# An antibody against a 4VR domain, one mutant at a time

A lone tryptophan sits on a strand of our target, a 4-vinyl reductase 4VR domain-containing protein. Around it lie glutamates, arginines and small hydrophobic side chains, which together with nearby helices form the site for an antibody Fv.

The target sequence: MKEFTFDELRQIDRTQLGDQVPLELFRAIRLIGMRQGLPLEGKGTTASIGRKIGESLPVTTLDELLHLFAELRIGLPQIVEQSERWMRIAIEDCFCKGLPVMEEKKVCDLEGAFLEGALGKLLGRKVSVRETKCNVCGDEHCEYEVRIYE

The starting antibody: VH: QVQLQQSGPRLVRPSQTLSLTCAISGDSISRSLVFWSWIRQSPSRGLEWLGRTSYLTKWRNDYAVSVKSRITVNPDTSRNQFTLQLNSVTPEDTALYYCARQSLDASRGSPSYRPYWGQGTLVTVSS VL: QSALTQPASVSGSPGQSITISCTGTSSDVGGLLPVNWYQQHPDKAPKVLLYEVSRRASGVSSRFSGSKSGNTASLTISGLQAEDQADYHCSSFDRNIGRVFGGGTKLTVL

The two are predicted to dock like this:
Amino acid sequence: MKEFTFDELRQIDRTQLGDQVPLELFRAIRLIGMRQGLPLEGKGTTASIGRKIGESLPVTTLDELLHLFAELRIGLPQIVEQSERWMRIAIEDCFCKGLPVMEEKKVCDLEGAFLEGALGKLLGRKVSVRETKCNVCGDEHCEYEVRIYE
Amino acid sequence: QVQLQQSGPRLVRPSQTLSLTCAISGDSISRSLVFWSWIRQSPSRGLEWLGRTSYLTKWRNDYAVSVKSRITVNPDTSRNQFTLQLNSVTPEDTALYYCARQSLDASRGSPSYRPYWGQGTLVTVSS
Amino acid sequence: QSALTQPASVSGSPGQSITISCTGTSSDVGGLLPVNWYQQHPDKAPKVLLYEVSRRASGVSSRFSGSKSGNTASLTISGLQAEDQADYHCSSFDRNIGRVFGGGTKLTVL
């Protein structure tokens, strides 16, 4: 069965509406559709979707991956700290910025799964990404802990 | 062959601003995934990280809590250098100041971890 | 917690092994965060010896090894040589404060 490549999704001929959709539509898909409409707040399904999308991204370096996040308006990534098998990555201006604060709720699991899938393919190693901060938890940005296994 | 060359005054009067410059050769200050940092060392405090600047999609500055209200680290892309400004200095700011480059150049295989330090500038704060 | 605790000094004779400790808290050394070790000869900038607890920087002799247990990291120098006489610093990343350093350990080779 033929699958779409990510590059094919970027071929746009919407001459009147362009390449933009409103953020609230993305939020509705994520926070109403997936989170409310799937079992367990969509956790397992969101992780699988995110890893698959991450694996599809046309990137060959970590630098390209992080710049693509900004290009796709997922958010503005910054490296908080990095080492060979461990990283802490902040995402500023994430899709969740401006939503009501809800203690103990982290909603940026799909974006974490993008990183997990893309890094796993990029490095050829098992990668785990865990959301450690979120605007919805009251933090100033979203943040992830990345671990790279042998 | 990355080299960091420090410059700036060695004597600063109390209440003035300490300003130091770190010039970079063999690399670009705008290189992604690199931290350009200031660290100081004194007999009473040992090594103390002060702050850094870095670039990925935009410039980001991070400062140690102890100096956050007084410190600025500025990149200068046209001169390929970065500066430290520490306002309202006291004799407790007397120290040996270092600039440093930290990166992890990850690629296939085993990446090499090679932080680079400037030569150090001893700054004395006294009247 | 902003500072890591190291012994002020240690000494050893050529050919012996010595160990320098670096004790922090669960928010830095005791966490899953990296611990680095630096060697500093007089009048020179520190140079990295180990990163991520036990990984040697490029060009560092296998005589230098590192480990961590609980809130304490350890640097071990085997086959002690005269040129190992230097100051040794540990550092870690504290999730609340940022990068923190130990007070340093002066190693004397007798």
């Amino acid at each position: 069965m033929k699958e779409f490549t990510f590059d094919e999704l970027r071929q746009i001929d919407r001459t009147q509406l362009g390449d933009q959709v409103p953020l609230e539509l993305f939020r509705a898909i994520r926070l109403i559709g997936m989170r409310q409409g799937l079992p367990l707040e969509g956790k397992g399904t969101t992780a699988s979707i995110g890893r698959k999308i991450g694996e599809s991204l046309p990137v060959t370096t970590l630098d390209e991956l992080l710049h693509l996040f900004a290009e796709l308006r997922i958010g503005l990534p910054q490296i908080v700290e990095q080492s060979e098998r461990w990283m802490r990555i902040a995402i500023e201006d994430c899709f969740c910025k401006g939503l009501p604060v809800m203690e103990e709720k982290k909603v940026c699991d799909l974006e974490g799964a993008f990183l997990e899938g893309a890094l796993g393919k990029l490095l050829g190693r098992k990668v785990s990404v865990r959301e450690t901060k979120c605007n919805v938890c009251g933090d100033e940005h979203c943040e992830y802990e990345v671990r790279i296994y042998e | 062959q990355v080299q960091l060359q420090q410059s700036g005054p060695r004597l600063v009067r109390p209440s003035q601003t300490l300003s130091l410059t770190c010039a970079i050769s063999g690399d670009s200050i705008s290189r992604s995934l690199v931290f350009w940092s200031w660290i100081r060392q004194s007999p009473s405090r040992g090594l103390e990280w002060l702050g850094r600047t870095s670039y990925l999609t935009k410039w980001r500055n991070d400062y140690a809590v102890s100096v956050k209200s007084r410190i600025t680290v500025n990149p200068d892309t046209s001169r390929n250098q970065f500066t430290l400004q520490l306002n309202s200095v006291t004799p407790e700011d007397t120290a040996l100041y270092y600039c440093a480059r930290q990166s992890l150049d990850a690629s296939r295989g085993s990446p090499s971890y090679r932080p680079y330090w400037g030569q150090g500038t001893l700054v004395t704060v006294s009247s | 917690q902003s500072a890591l605790t190291q012994p002020a000094s240690v000494s050893g004779s050529p050919g012996q092994s010595i160990t320098i400790s670096c004790t922090g808290t669960s928010s830095d050394v005791g966490g899953l965060l990296p611990v680095n070790w630096y060697q500093q000869h007089p009048d020179k900038a520190p140079k990295v010896l180990l990163y991520e607890v036990s990984r040697r920087a490029s060009g560092v002799s296998s005589r230098f090894s590192g480990s961590k247990s609980g809130n304490t990291a350890s640097l071990t120098i085997s086959g002690l040589q005269a040129e190992d006489q230097a100051d040794y610093h540990c550092s870690s990343f504290d999730r609340n404060i940022g990068r923190v350093f130990g007070g340093g350990t002066k190693l004397t080779v007798l």

All structures and binding changes here are computational predictions, not experimental observations. Residues are numbered sequentially along each chain, not by an antibody scheme. Each mutant is compared with the parent, meaning the best design so far.

## The heavy-chain CDR-H2 arginines

Do heavy-chain R52->M and R60->N together help or harm binding? They are predicted to harm it, so both arginines stay. Neither the parent nor the mutant can be placed reliably on the target, leaving no contacts to compare. Losing positive charge may be costly at a glutamate-rich site, but the effects of the two changes cannot be separated.

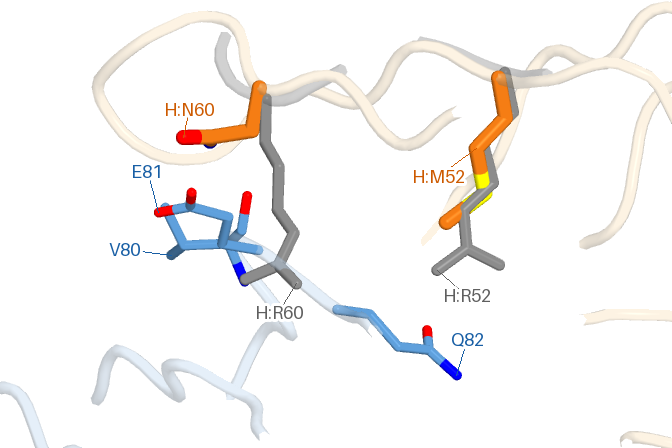
Heavy-chain R52->M and R60->N near target V80, E81 and Q82, with the parent overlaid on the mutant's pose, old side chains in gray, new ones in orange and target residues in blue. The close-ups each come from a single predicted structure, whose polar contacts are dashed; a bond that most other predictions lack is treated as absent in the text.

## The light-chain loops

What is the call on light-chain F93->Y in CDR-L3: keep, cut or indifferent? Indifferent; predicted binding is flat, and F93 stays. The parent's placement is uncertain, whereas the mutant settles with its tyrosine against target V80, E81, W86 and R88. An aromatic ring evidently fits there, though the added hydroxyl brings no clear benefit.

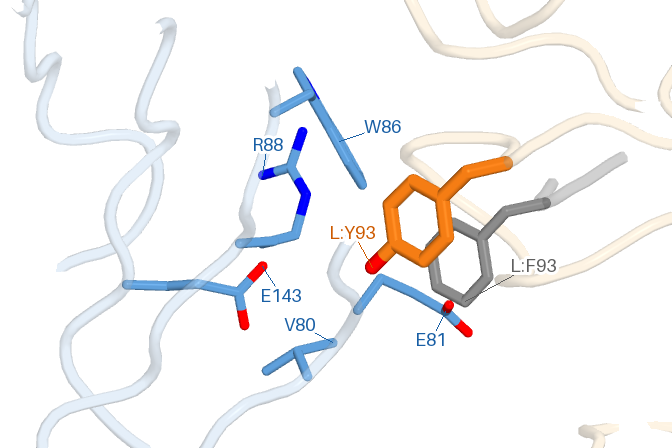
Light-chain F93->Y among target V80, E81, W86 and R88.

Does light-chain R55->E in CDR-L2 damage binding? It does; modelled binding suffers, and the change is dropped. Neither design has a dependable pose, so contacts cannot say why. One possibility is that the reversed charge is repelled by the target's acidic residues.

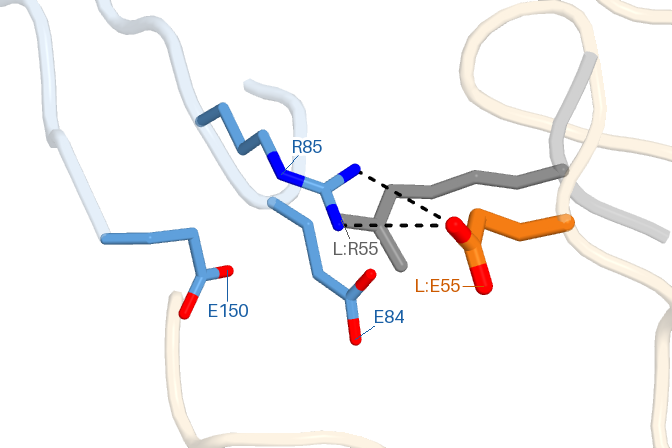
Light-chain R55->E near target E84, R85 and E150.

Does the antibody bind better with light-chain E52->L, in the same loop? No, it is predicted to bind worse, so E52 remains. Again, both poses are too uncertain to interpret. Leucine cannot make glutamate's side-chain hydrogen bonds, which may matter more here than shedding a negative charge.

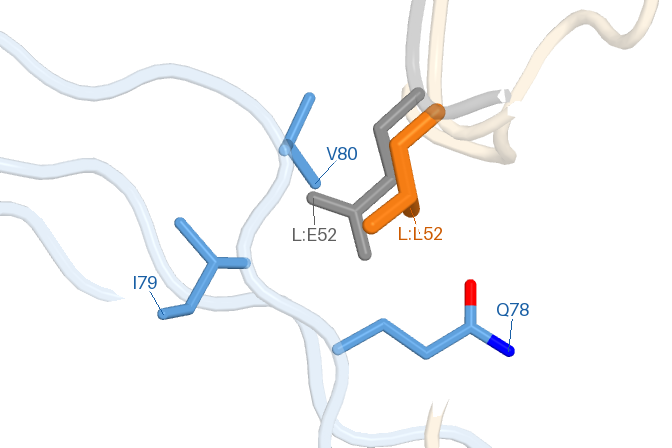
Light-chain E52->L with target Q78, I79 and V80, the parent overlaid on the mutant's pose.

Is light-chain L32->G in CDR-L1 an upgrade over the parent? Yes, a large predicted upgrade, and this mutant becomes the parent. An unsettled complex gives way to a defined one, with the glycine's backbone hydrogen-bonded to target R147. That bond needs no side chain, suggesting that leucine's bulk keeps the loop from approaching.

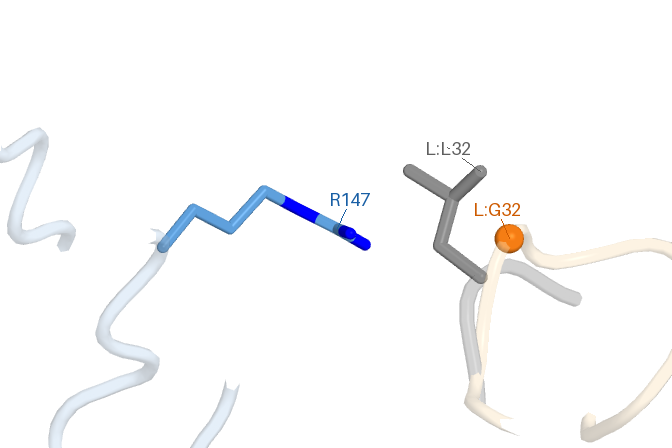
Light-chain L32->G beside target R147.

Does pairing light-chain P34->R with light-chain R55->V help or harm? It harms predicted binding badly, and neither change is kept. In the parent, the proline rests on target W86, and the arginine lies against target R85 despite their like charges. The mutant has no reliable pose. Lost packing or a looser CDR-L1 could be responsible, but neither change can be singled out.

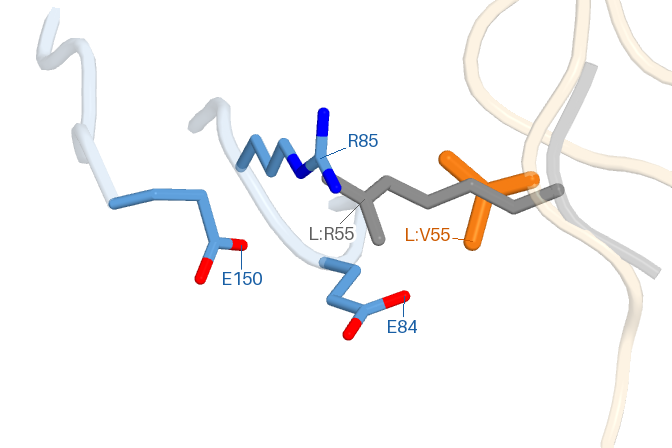
Light-chain R55->V near target E84, R85 and E150.

Is light-chain G32->A one to keep, cut or shrug at? A shrug; computed binding is level, and glycine stays. Alanine preserves the backbone bond to target R147. Elsewhere, heavy-chain R52 gains a salt bridge to target E81, while heavy-chain T57 leaves target A70. There seems to be room for a methyl group where leucine fares poorly.

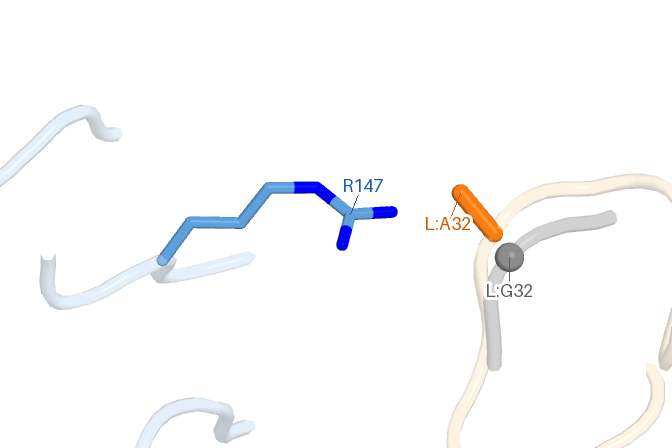
Light-chain G32->A beside target R147.

## Along the target's strands and turn

Does heavy-chain F35->L in CDR-H1 damage binding? It doesn't; predicted binding improves, making this the new parent. Phenylalanine touches target I79 and Q82, while leucine keeps only I79. Meanwhile, heavy-chain R52 trades a hydrogen bond to the target's I79 backbone for a salt bridge with E81. The smaller residue may let its neighbors settle better, though the same bridge appears in the previous mutant without a gain.

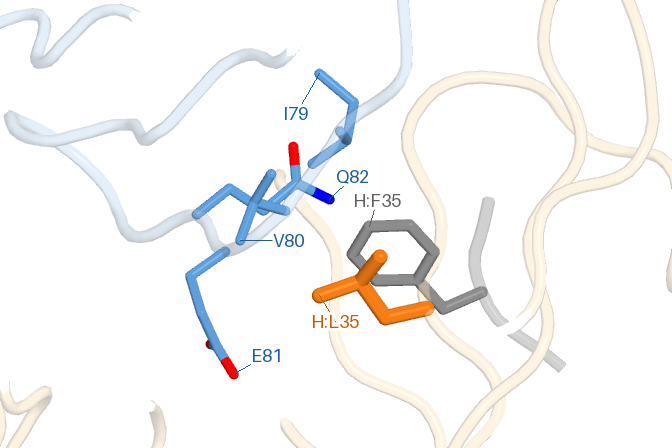
Heavy-chain F35->L alongside target I79, V80, E81 and Q82.

Does the antibody bind better with light-chain L33->W? No, it is predicted to bind far worse, and the change is discarded. Leucine sits against target W86, but with tryptophan the antibody no longer finds a well-defined position. The double ring is probably too large for that space.

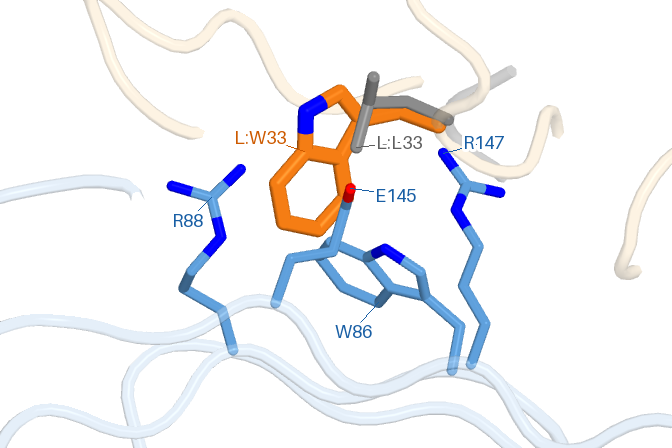
Light-chain L33->W overlaid on the parent's pose, near target W86, R88, E145 and R147.

Are heavy-chain P111->I and light-chain L33->V together an upgrade? Yes, a large one in the model, and both pass into the new parent. In CDR-H3, proline only grazes target E84, whereas isoleucine nestles against E84 and L123. Valine maintains the contact with target W86.

Other contacts appear too: heavy-chain L35 meets target Q82, heavy-chain L104 meets target M87, and heavy-chain A106 bonds backbone to backbone with target L62. Replacing proline may free the loop while adding hydrophobic surface, but the credit belongs to the pair.

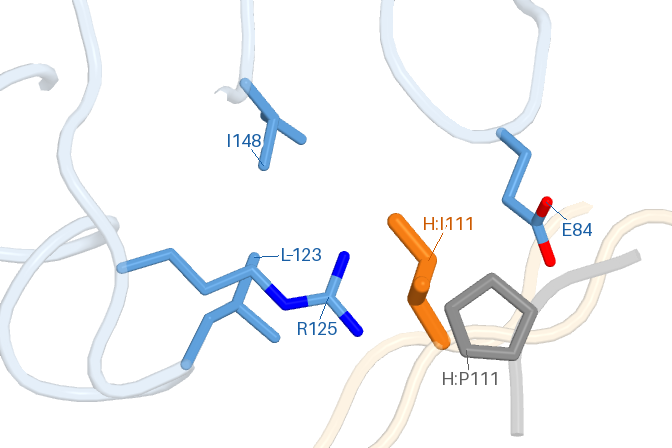
Heavy-chain P111->I among target E84, L123, R125 and I148.

## Around CDR-H3 and CDR-H2

Does heavy-chain Y113->H help or harm? Neither, really, by the prediction, so Y113 stays. Tyrosine lies against target S83 and E84. Histidine retains those contacts, reaches target Q82 and hydrogen-bonds to its backbone. The new bond may only repay the cost of displacing water.

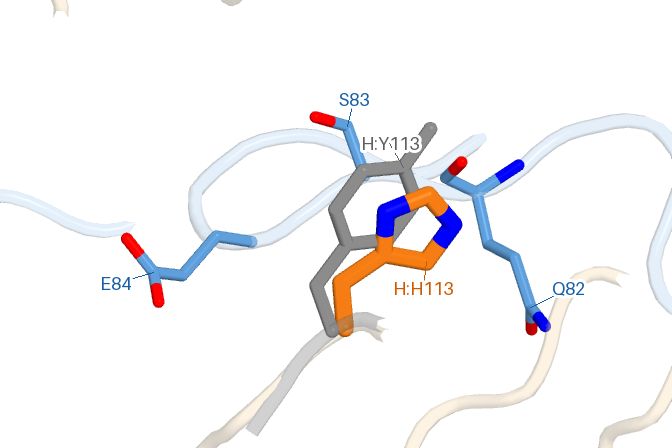
Heavy-chain Y113->H near target Q82, S83 and E84.

Should heavy-chain S112->N be kept or cut, or does it hardly matter? It hardly matters; expected binding is flat, and the parent stands. Serine just brushes target E84, and asparagine makes no lasting target contact, so there seems little to lose.

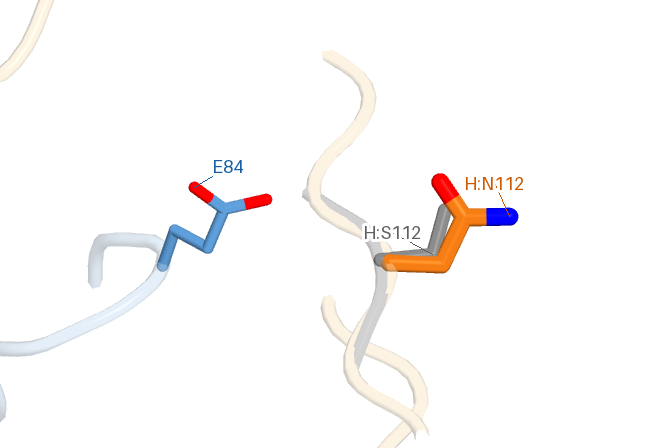
Heavy-chain S112->N near target E84.

Does heavy-chain L56->N hurt binding? It doesn't; modelled binding is stable, and the parent is unchanged. Leucine touches target L66, P77 and Q78, with its backbone bonded to H67. Asparagine instead contacts target I79, hydrogen-bonds to that residue's backbone and bonds to Q78 through its own. Heavy-chain S32 and K58 also gain contacts with target D63 and L76, respectively. The new arrangement apparently offsets the lost packing.

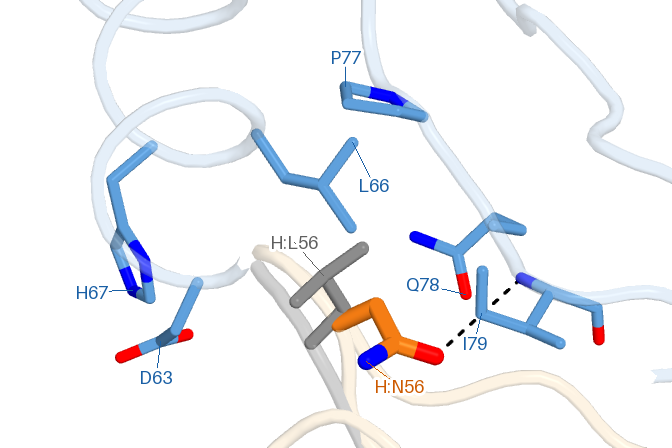
Heavy-chain L56->N among target D63, L66, H67, P77, Q78 and I79.

Does the antibody bind better with heavy-chain L104->T? No, the prediction is about the same, and leucine stays. Both residues contact target Q82, but threonine swaps target M87 for S83, hydrogen-bonding to its backbone. Heavy-chain A106 also loses its packing against target L62. This looks like another even trade of hydrophobic contact for polar contact.

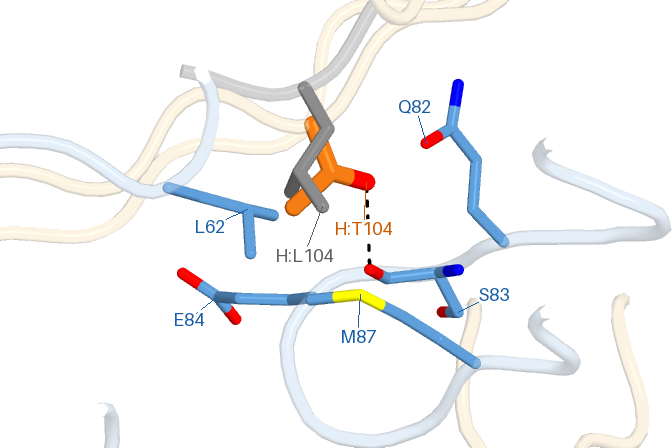
Heavy-chain L104->T with target L62, Q82, S83, E84 and M87.

## The whole interface

The best design of the series carries heavy-chain F35->L and P111->I with light-chain L32->G and L33->V. Its modelled interface is well defined, and it is predicted to bind far better than the start.

Its sequence: VH: QVQLQQSGPRLVRPSQTLSLTCAISGDSISRSLVLWSWIRQSPSRGLEWLGRTSYLTKWRNDYAVSVKSRITVNPDTSRNQFTLQLNSVTPEDTALYYCARQSLDASRGSISYRPYWGQGTLVTVSS VL: QSALTQPASVSGSPGQSITISCTGTSSDVGGGVPVNWYQQHPDKAPKVLLYEVSRRASGVSSRFSGSKSGNTASLTISGLQAEDQADYHCSSFDRNIGRVFGGGTKLTVL

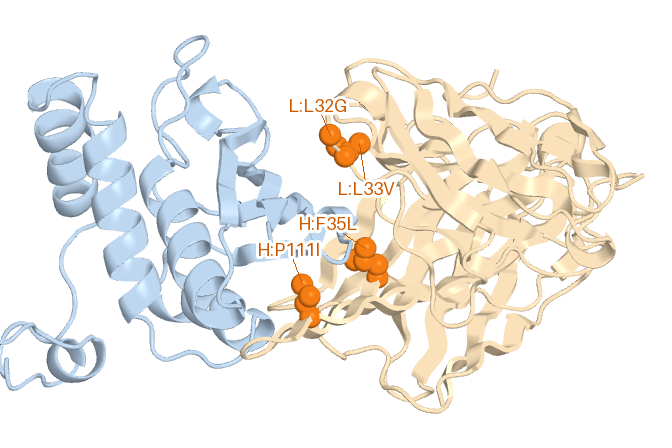
The final complex, with the target in pale blue, the antibody in pale orange and side chains that differ from the start as orange spheres.

What does this target want? Near its W86 and R147, the predictions favor a compact light-chain loop: glycine or alanine at 32, and a modest aliphatic residue such as valine at 33. Light-chain P34 and an aromatic ring at 93 complete the packing around the tryptophan. On the heavy chain, they favor leucine at 35 against target I79, and isoleucine at 111 against target L123, the latter tested only alongside light-chain V33.

The target's glutamates draw complementary charges in the final model. Heavy-chain R52 and light-chain R99 pair with target E81, heavy-chain K58 and R60 with target E92, and light-chain R55 with target E84 and E150. Light-chain E52, although acidic, hydrogen-bonds to the target's S83–R85 turn.

Heavy-chain 56, 104, 112 and 113 accept the polar alternatives tried, without clear gain. The predictions favor avoiding leucine-sized bulk at light-chain 32, tryptophan at light-chain 33, and changes that strip away the charged contacts.